Design review of a nanobody against human ENPP4

The starting design is a nanobody of 119 residues that finds no settled position on its target, human ectonucleotide pyrophosphatase/phosphodiesterase 4 (ENPP4, UniProt Q9Y6X5). Every structure and outcome here reflects a computed view of the interface, and none was measured in a laboratory.

Target sequence: LPPKLLLVSFDGFRADYLKNYEFPHLQNFIKEGVLVEHVKNVFITKTFPNHYSIVTGLYEESHGIVANSMYDAVTKKHFSDSNDKDPFWWNEAVPIWVTNQLQENRSSAAAMWPGTDVPIHDTISSYFMNYNSSVSFEERLNNITMWLNNSNPPVTFATLYWEEPDASGHKYGPEDKENMSRVLKKIDDLIGDLVQRLKMLGLWENLNVIITSDHGMTQCSQDRLINLDSCIDHSYYTLIDLSPVAAILPKINRTEVYNKLKNCSPHMNVYLKEDIPNRFYYQHNDRIQPIILVADEGWTIVLNESSQKLGDHGYDNSLPSMHPFLAAHGPAFHKGYKHSTINIVDIYPMMCHILGLKPHPNNGTFGHTKCLLVDQWCI

Starting design: EVQLVESGGGVVQPGRSLRLSCAASGFTVSSNWMGWVRQAPGKGLEWIGDIYSGGSRFYNPSLKSLVTISRDDSTNTLYLQMNSLRAEDTAIYYCATGKTYYSLAFDIWGKGTLVTVSS

Computed backbone of the complex, before any changes:
């Protein structure tokens, strides 16, 4: 019997929510499995890039999904949350569901994970849902469990994506304890329902389950705005992405645009592409624009307007507020083990190991996650 | 202790709708998974659907388009809405729950309410 793996993401689940709020169902899941307290994600700390990094093991410059909003100057193509279906954007890497789908006598299933409703390298999971945020968690879970239980060839790798607590984190900010407590309690209830449903269907004992997230969330404020219009005229550049990492395509000499921006705010770093810090691994892709602006934590880059968000993400990936967690349970994992930190790119080679897949070249280090696994020697 | 009391049954004409209620005592309806099961005359038990503490709902595929399960935490009541009733929907309808949230079976049942669908 091939091993099976369900990968679940709750978008925007900041690692320290686990310490600051009550999660009886998630804590029971962890007690019988493993916890990684901090996952260091990739820069920029946005949804599409980090979800693709989990499933490819690659930094954003290598997998080509470098932001939630992108522009390719050669093809004149635009990418956004609402315009993400062109395989052109996704084909710079091979996600794990494609590798799994191509194995003899195996298939993949997906419920809303970013990229899973796009044919990548002419391959799409045998079972998938087209993205639609109106579809309830229960419908997503029903489809995933049906496919895991009743498919031929069997589904051995499945993904499930949920938009919370990211949506509420943006709306209320992570410091709003009353609203975030209510939101996080609902998420814990959904985790309880997931576990109980898997038990009811006889899947729980032989299914590996990873619950993780793409990034955290930090508090924003109307007192922490960087007004780009006060520094530079719109006519000098095309704006590809705005905040907290602005992507600037100069319409005039790049050095001239840089010079107008470099002293705009003490709360923003301005980088020419070749000067982006090496630790970001965010330079070697044509989709990264010639100038990027990186706001300090909690600061919002705006044009000539106020911000409606009370929380945001996308900041420097060294910030603890940007880090999610990882929890896992199943036959491949130890019971009751806690680990402090892994890199988000390390999840891919671990998943390939669990599924018996040969990983494509990637940036992950299997050794960082081997202590989570029962079949590995951990000193 | 834990008790479940169904109500809302009776005689109803084909094509009509009916809402059954299940009043719970001894626990909060949102703290356990709960469900509805029916038994037609001379037949075995047929699972209708359930609702989990988090609100997720799952239905028997053959009944999915005809039924809706809901609950009201303020009145501690589980509901079954049935639409477009047919003669074959004549049955005793039971609500049920597990002894704990982590139970793998419905262990606690109400006494049932009879629904008769006839002209």
């Amino acid at each position: 019997l091939p091993p099976k793996l369900l990968l679940v993401s709750f978008d925007g689940f900041r690692a320290d929510y686990l310490k600051n709020y009550e999660f009886p169902h998630l804590q029971n899941f962890i007690k019988e499995g493993v916890l990684v307290e901090h996952v260091k994600n990739v820069f920029i700390t946005k949804t599409f890039p980090n979800h693709y990094s989990i499933v490819t093991g690659l930094y954003e410059e290598s997998h080509g999904i470098v932001a939630n909003s992108m522009y390719d100057a050669v093809t004149k193509k635009h990418f956004s949350d609402s315009n993400d279906k062109d395989p052109f954007w996704w084909n710079e890497a091979v996600p794990i569901w494609v590798t799994n789908q191509l194995q003899e006598n195996r298939s993949s299933a997906a419920a809303m994970w970013p990229g899973t409703d796009v044919p990548i390298h002419d391959t799409i999971s045998s079972y998938f849902m087209n993205y639609n945020s109106s579809v309830s968690f229960e419908e997503r879970l029903n489809n995933i469990t049906m496919w895991l239980n009743n498919s031929n060839p069997p589904v051995t790798f499945a993904t499930l994506y949920w938009e919370e607590p990211d949506a509420s984190g943006h709306k209320y900010g992570p410091e709003d304890k009353e609203n975030m407590s209510r939101v996080l309690k609902k998420i814990d209830d959904l985790i309880g329902d997931l576990v109980q449903r898997l038990k009811m269907l006889g899947l729980w004992e032989n299914l590996n389950v990873i619950i993780t997230s793409d990034h955290g969330m930090t508090q924003c404020s109307q007192d922490r705005l960087i007004n780009l219009d006060s520094c530079i005229d719109h006519s000098y550049y095309t704006l590809i992405d705005l905040s907290p990492v602005a992507a600037i395509l100069p319409k005039i000499n790049r050095t001239e645009v840089y010079n107008k921006l470099k002293n705009c705010s003490p709360h923003m770093n301005v980088y020419l592409k070749e000067d982006i810090p090496n630790r970001f691994y965010y330079q070697h892709n044509d989709r990264i624009q010639p100038i990027i602006l990186v706001a300090d934590e909690g600061w919002t880059i705006v044009l000539n307007e106020s911000s409606q968000k009370l929380g945001d993400h996308g900041y420097d990936n060294s910030l603890p507020s940007m880090h999610p967690f990882l929890a896992a349970h199943g036959p491949a994992f130890h019971k009751g083990y806690k680990h402090s930190t892994i890199n988000i790119v390390d999840i891919y080679p671990m998943m390939c190991h669990i599924l018996g897949l040969k990983p494509h070249p990637n940036n992950g280090t299997f050794g960082h996650t081997k202590c989570l696994l029962v079949d590995q020697w951990c000193i | 202790e834990v008790q479940l009391v169904e109500s809302g049954g009776g005689v109803v004409q084909p094509g009509r709708s009916l809402r059954l209620s299940c009043a719970a005592s001894g626990f909060t309806v949102s703290s356990n998974w709960m469900g509805w099961v029916r038994q037609a005359p001379g037949k075995g038990l047929e699972w209708i659907g359930d609702i989990y503490s988090g609100g997720s709902r799952f239905y028997n595929p053959s009944l999915k388009s005809l039924v809706t399960i809901s609950r009201d935490d303020s009145t501690n009541t589980l509901y079954l809405q049935m639409n477009s009733l047919r003669a074959e929907d004549t049955a005793i309808y039971y609500c049920a729950t597990g002894k704990t949230y982590y139970s793998l079976a419905f262990d606690i049942w109400g006494k049932g309410t009879l629904v008769t669908v006839s002209s």

Residues are numbered sequentially along each chain, without an antibody numbering scheme. CDR1, CDR2 and CDR3 are the binder's variable loops. Each variant is made from, and compared with, the best design so far, called the incumbent.

1. The CDR2 variant p.Gly55Asn + p.Phe58Gln fares as poorly in the prediction as the start. Polar amides replace a flexible glycine and an aromatic ring, but neither design has a reliable placement, so there are no contacts to compare. The start remains the incumbent.

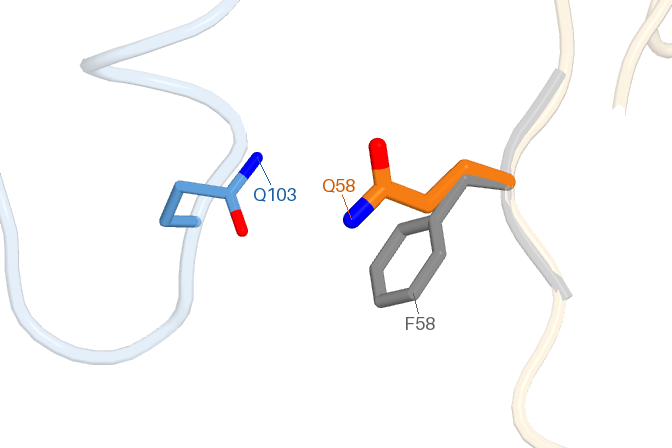
Mutation p.Phe58Gln near target Gln103, the old binder overlaid on the new pose, with the old side chain gray, the new one orange and target residues blue. In every panel, a dashed line is a polar contact in that particular model; the text goes by what most predictions agree on, which may be fewer bonds.

2. With p.Thr100Asp + p.Leu104Tyr in CDR3, the design comes out ahead in the prediction and becomes the incumbent. The binder now adopts a defined pose, with its Tyr104 against target Lys199 and Met200, whose long side chains offer a nonpolar surface. Binder Asp100 has no consistent partner, though it could act through loop shape or charge, so neither mutation takes sole credit.

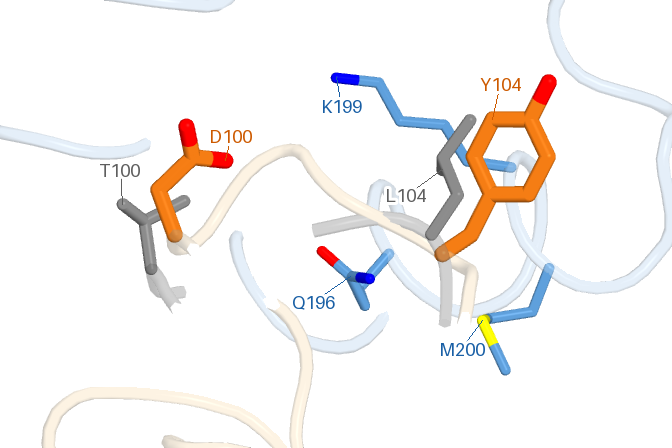
Mutations p.Thr100Asp + p.Leu104Tyr with target Gln196, Lys199 and Met200.

3. The combination p.Gly35Ser + p.Thr97Arg + p.Tyr104Ile falls behind and is dropped. The defined pose disappears, along with the packing of binder residue 104 on target Lys199 and Met200. Binder positions 35 in CDR1 and 97 in CDR3 had no lasting contacts to lose, and the cause cannot be assigned to one mutation.

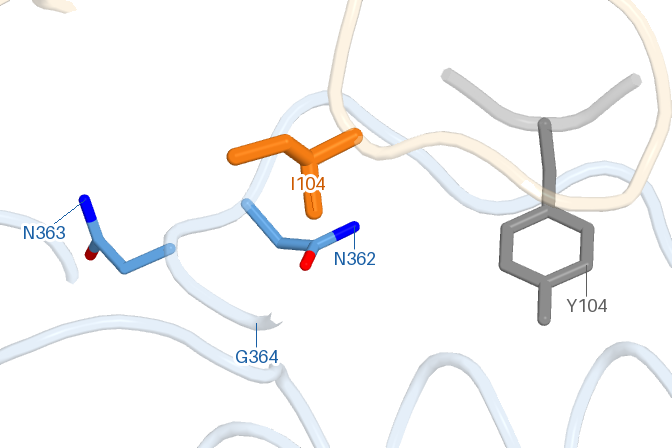
Mutation p.Tyr104Ile near target Asn362, Asn363 and Gly364, the old binder overlaid on the new pose.

4. Variant p.Tyr104Leu + p.Phe106Tyr finishes about level, leaving the incumbent in place. Leucine covers target Lys199 and Met200 as tyrosine did, while binder residue 106, also in CDR3, has no regular contact in either form. This patch apparently does not require an aromatic ring.

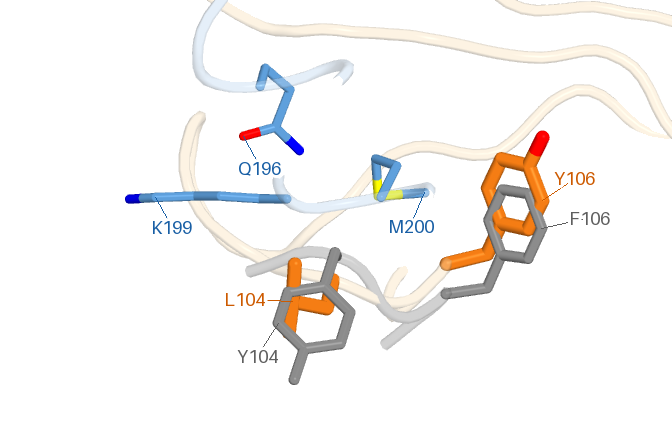
Mutations p.Tyr104Leu + p.Phe106Tyr with target Gln196, Lys199 and Met200.

5. For p.Tyr101Leu + p.Tyr104Leu the prediction hardly moves, and neither mutation is kept. In CDR3, Tyr101 lay against target His25 and Gly192 and hydrogen-bonded to the Gly192 backbone, whereas Leu101 only grazes target His25 and Gln196. Binder Leu104 preserves the packing at its position. The contacts do not explain why losing Tyr101 costs so little.

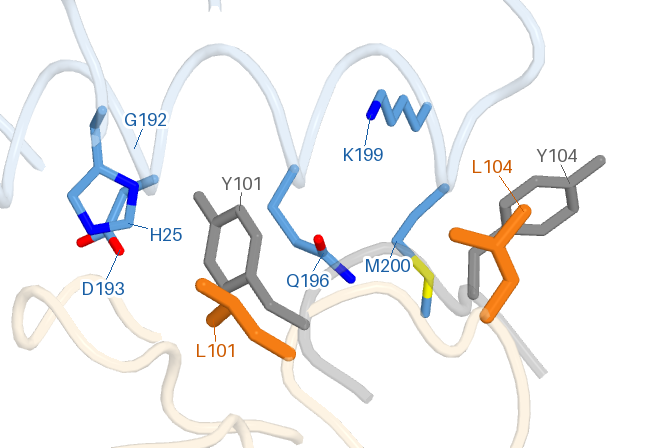
Mutations p.Tyr101Leu + p.Tyr104Leu with target His25, Gly192, Gln196, Lys199 and Met200.

6. Together, p.Gly35Ser + p.Ser53Tyr + p.Tyr102Asp come out ahead, and all are carried forward. In CDR2, little Ser53 only brushed target His25 and Asp193. Tyr53 rests on target His25, Asp189, Gly192 and Gln196, hydrogen-bonding to Gln196 and, through its backbone, to Asp193. In CDR3, residue 102 trades packing on target Asn28 for a salt bridge with Lys199. Binder Arg57 gains a backbone hydrogen bond to target Asn142, while binder Ser35 has no stable contact. Both fuller coverage of the helical surface and charge pairing plausibly help.

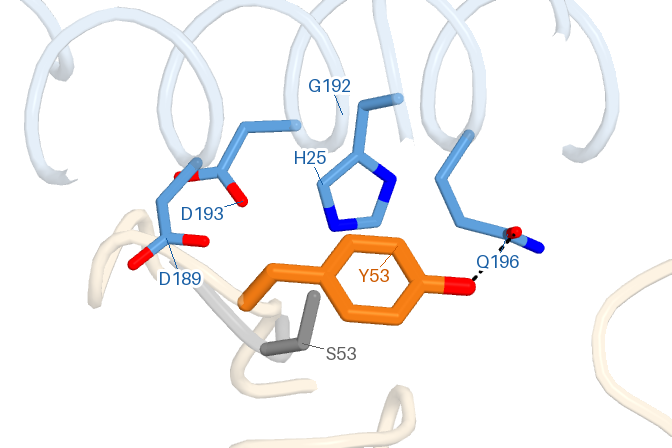
Mutation p.Ser53Tyr with target His25, Asp189, Gly192, Asp193 and Gln196.

7. Variant p.Trp33Val + p.Tyr52Asp + p.Ser56Asn lands far behind and is discarded. In the incumbent, CDR1 Trp33 covers target Gln196 and Met200, CDR2 Tyr52 lies along target Asp193, Gln196 and Arg197, and CDR2 Ser56 hydrogen-bonds to that same aspartate. The variant has no dependable pose. Removing large rings and placing a negative charge near target Asp193 are both likely liabilities.

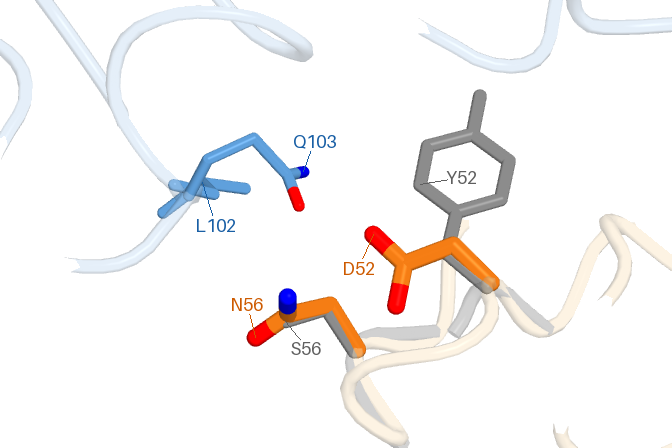
Mutations p.Tyr52Asp + p.Ser56Asn near target Leu102 and Gln103, the old binder overlaid on the new pose.

8. The CDR2 pair p.Tyr52His + p.Arg57Lys also comes out far behind, so the incumbent stands. The pose is lost, including binder Tyr52's packing and binder Arg57's salt bridge with target Glu138. Histidine keeps a ring and lysine keeps the charge, which suggests that ring size, arginine's broad hydrogen-bonding tip, or both matter here.

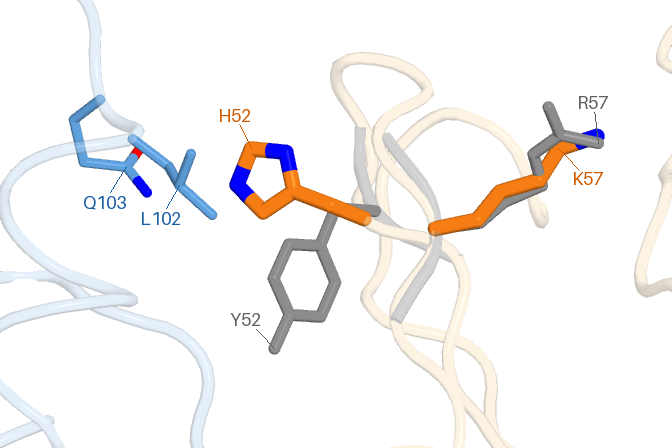
Mutations p.Tyr52His + p.Arg57Lys near target Leu102 and Gln103, the old binder overlaid on the new pose.

9. Changing CDR3 by p.Thr97Lys + p.Asp102Glu + p.Tyr104Leu gives a near tie, and the variant is not adopted. Binder Glu102 scarcely reaches target Lys199, where aspartate formed a salt bridge, and binder Arg57 loses its bond to target Asn142. Leucine adds target Met200 to the packing on Lys199, perhaps offsetting those losses. Binder Lys97 finds no consistent partner.

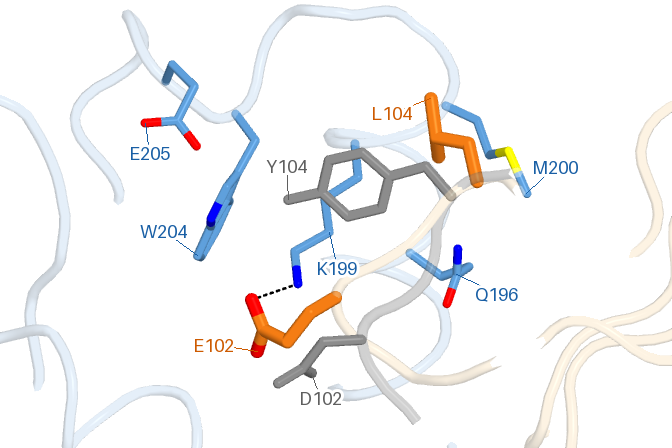
Mutations p.Asp102Glu + p.Tyr104Leu with target Gln196, Lys199, Met200, Trp204 and Glu205.

10. Variant p.Ser35Gly + p.Thr97Lys + p.Asp102Glu + p.Tyr104Ile moves ahead in the prediction and takes over as incumbent. Here binder Glu102 keeps the salt bridge with target Lys199, and Ile104 sits against target Lys199 and Met200, although binder Arg57 again loses its bond to target Asn142. Binder residues 35 and 97 still make no persistent contact. Only Gly35 and Ile104 distinguish this from variant 9, so the advantage presumably comes from one or both.

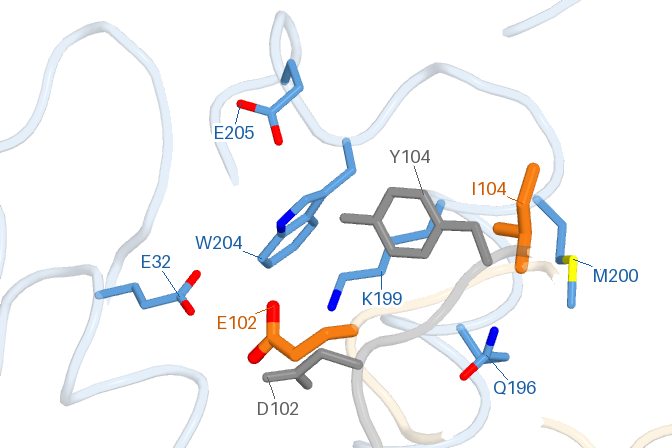
Mutations p.Asp102Glu + p.Tyr104Ile with target Glu32, Gln196, Lys199 and Met200.

11. Introducing p.Gly35Ser + p.Ser103Asp puts the design far behind, and both are rejected. Ser103 in CDR3 made a backbone hydrogen bond to target Gln196, and the variant cannot be placed reliably. Since an earlier incumbent tolerated Ser35, suspicion falls on adding another acid beside binder Asp100 and Glu102, although that mutation is not isolated.

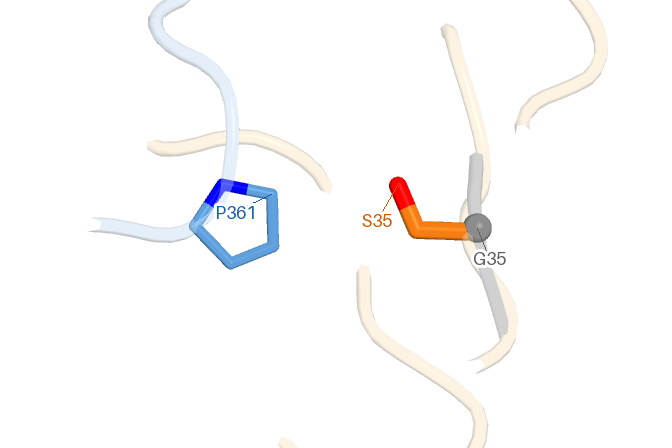
Mutation p.Gly35Ser near target Pro361, the old binder overlaid on the new pose.

12. The CDR1 variant p.Ser31Tyr + p.Gly35Ser trails the incumbent and is set aside. Neither position had a regular partner, and the new tyrosine merely skims target Lys185. Meanwhile binder Tyr53 loses its packing and hydrogen bond with target Gln196. A marginal contact seems to come at the expense of a central one.

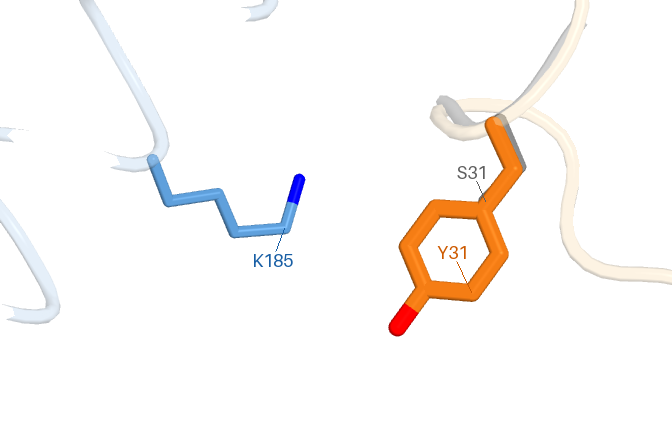
Mutation p.Ser31Tyr with target Lys185.

13. With p.Ile104Arg + p.Ile108His in CDR3, the design edges slightly ahead and becomes the incumbent. Arginine gives up isoleucine's packing on target Lys199 and Met200, retaining only a light touch on Met200, against which binder Ser103 now settles. Binder residue 108 has no stable contact before or after. These contacts do not clearly account for the small gain.

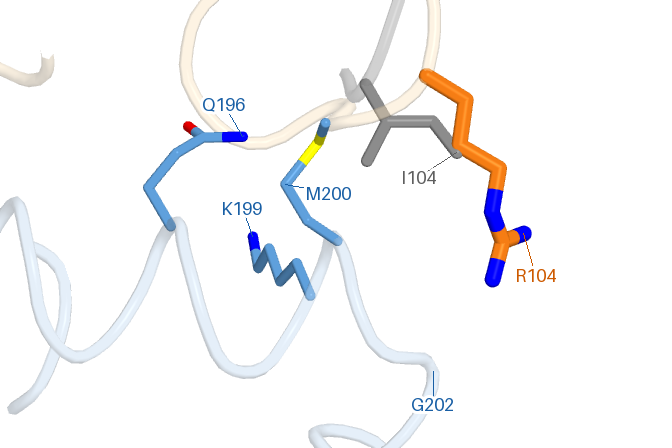
Mutation p.Ile104Arg with target Gln196, Lys199, Met200 and Gly202.

14. Variant p.Trp33Phe + p.Arg104Ile comes out behind and is not kept. The smaller CDR1 ring still meets target Gln196 and Met200, and isoleucine regains target Lys199 and Met200. Binder Tyr101 picks up target Pro24, and binder Glu102 reaches target Asn28 and Val195, but binder Ser103 leaves target Met200. Added contacts evidently do not guarantee a better prediction.

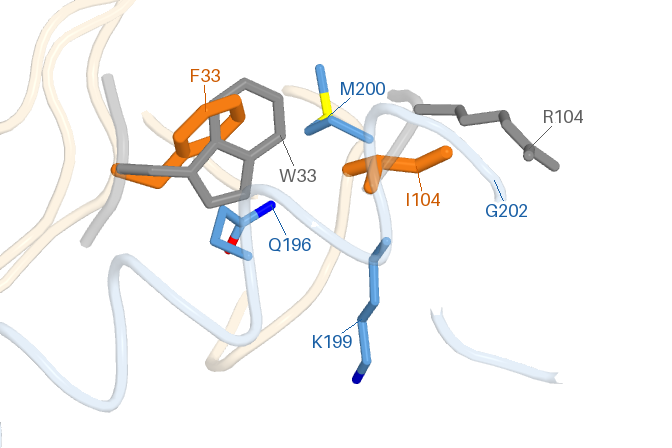
Mutations p.Trp33Phe + p.Arg104Ile with target Gln196, Lys199, Met200 and Gly202.

15. On its own, p.Trp33Phe falls behind, so tryptophan stays. Phenylalanine touches the same target residues, Gln196 and Met200, but contacts shift elsewhere. Binder Arg57 loses its packing and backbone hydrogen bond with target Glu138, and binder Ser103 loses target Met200, while binder Tyr101 and Arg104 gain contacts with target Val195 and Met200, respectively. Tryptophan's larger ring may seat the whole binder better.

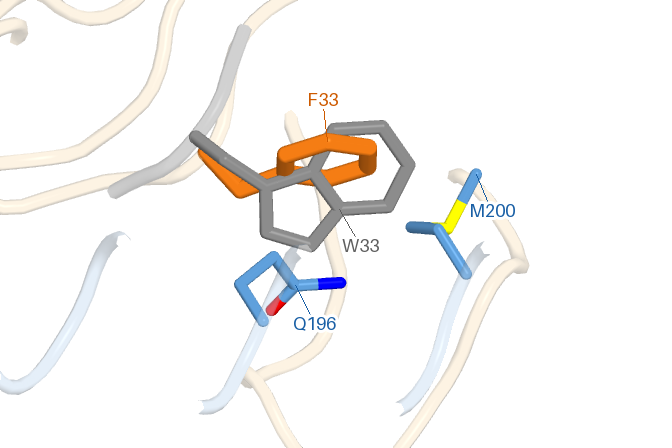
Mutation p.Trp33Phe with target Gln196 and Met200.

16. The pairing p.Trp33Phe + p.His108Ile ends up behind as well, and the incumbent holds. Binder Phe33 keeps target Met200 but loses Gln196, and binder residue 108 remains without a steady partner. New hydrogen bonds, from binder Tyr52 to target Arg197 and from binder Arg104 to the target Met200 backbone, apparently fail to compensate for the smaller ring.

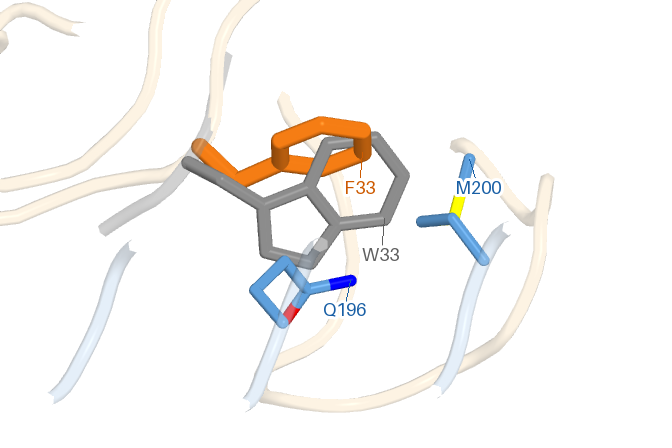
Mutation p.Trp33Phe beside target Gln196 and Met200.

17. Variant p.Trp33Phe + p.Gly35Ser + p.Arg104Ile draws roughly level and does not displace the incumbent. Binder Phe33 keeps target Gln196 and Met200, and Ile104 regains target Lys199 and Met200. Only Ser35 separates this sequence from variant 14, and binder Glu102 now hydrogen-bonds to target His25 instead of Asn28. Lacking a lasting contact itself, the serine may help indirectly in this setting.

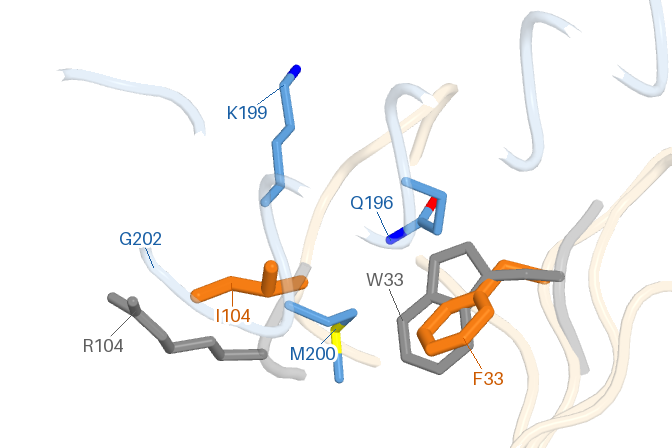
Mutations p.Trp33Phe + p.Arg104Ile beside target Gln196, Lys199, Met200 and Gly202.

The best design overall is variant 13, which differs from the start by p.Ser53Tyr + p.Thr97Lys + p.Thr100Asp + p.Tyr102Glu + p.Leu104Arg + p.Ile108His. It comes out far ahead of the start in the prediction, with an interface modelled at moderate confidence.

Final design: EVQLVESGGGVVQPGRSLRLSCAASGFTVSSNWMGWVRQAPGKGLEWIGDIYYGGSRFYNPSLKSLVTISRDDSTNTLYLQMNSLRAEDTAIYYCAKGKDYESRAFDHWGKGTLVTVSS

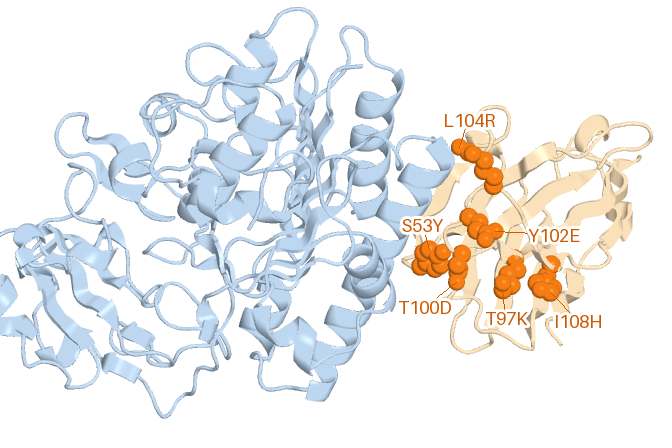
The whole final complex, with the target pale blue, the binder pale orange and side chains that differ from the start as orange spheres.

The predictions favor a binder that covers the target's helical surface from Lys186 to Met200, flanked by His25 and Glu138. CDR2 carries much of this interface. Tyrosines at binder positions 52 and 53 supply broad packing, while the backbone of residues 53 to 56 and the small polar Ser56 hydrogen-bond to target Asp193. Binder Arg57 pairs with target Glu138, and binder Phe58 rests on target Leu141, Asn142 and Arg197. In CDR1, tryptophan at 33 is preferred over phenylalanine for covering target Gln196 and Met200.

CDR3 allows more choice. Binder Tyr101 engages target His25, Asn28, Gln196 and Lys199, though leucine is tolerated in an early design. An acid at 102 can pair with target Lys199, but that bridge is not among the final design's main contacts. Serine at 103 fits against target Met200, and position 104 accepts tyrosine, leucine, isoleucine or arginine, depending on context. The predictions disfavor shrinking Trp33 alone, as well as the combinations that replace Tyr52 along with Ser56 or Arg57, put aspartate at 103, or put tyrosine at 31.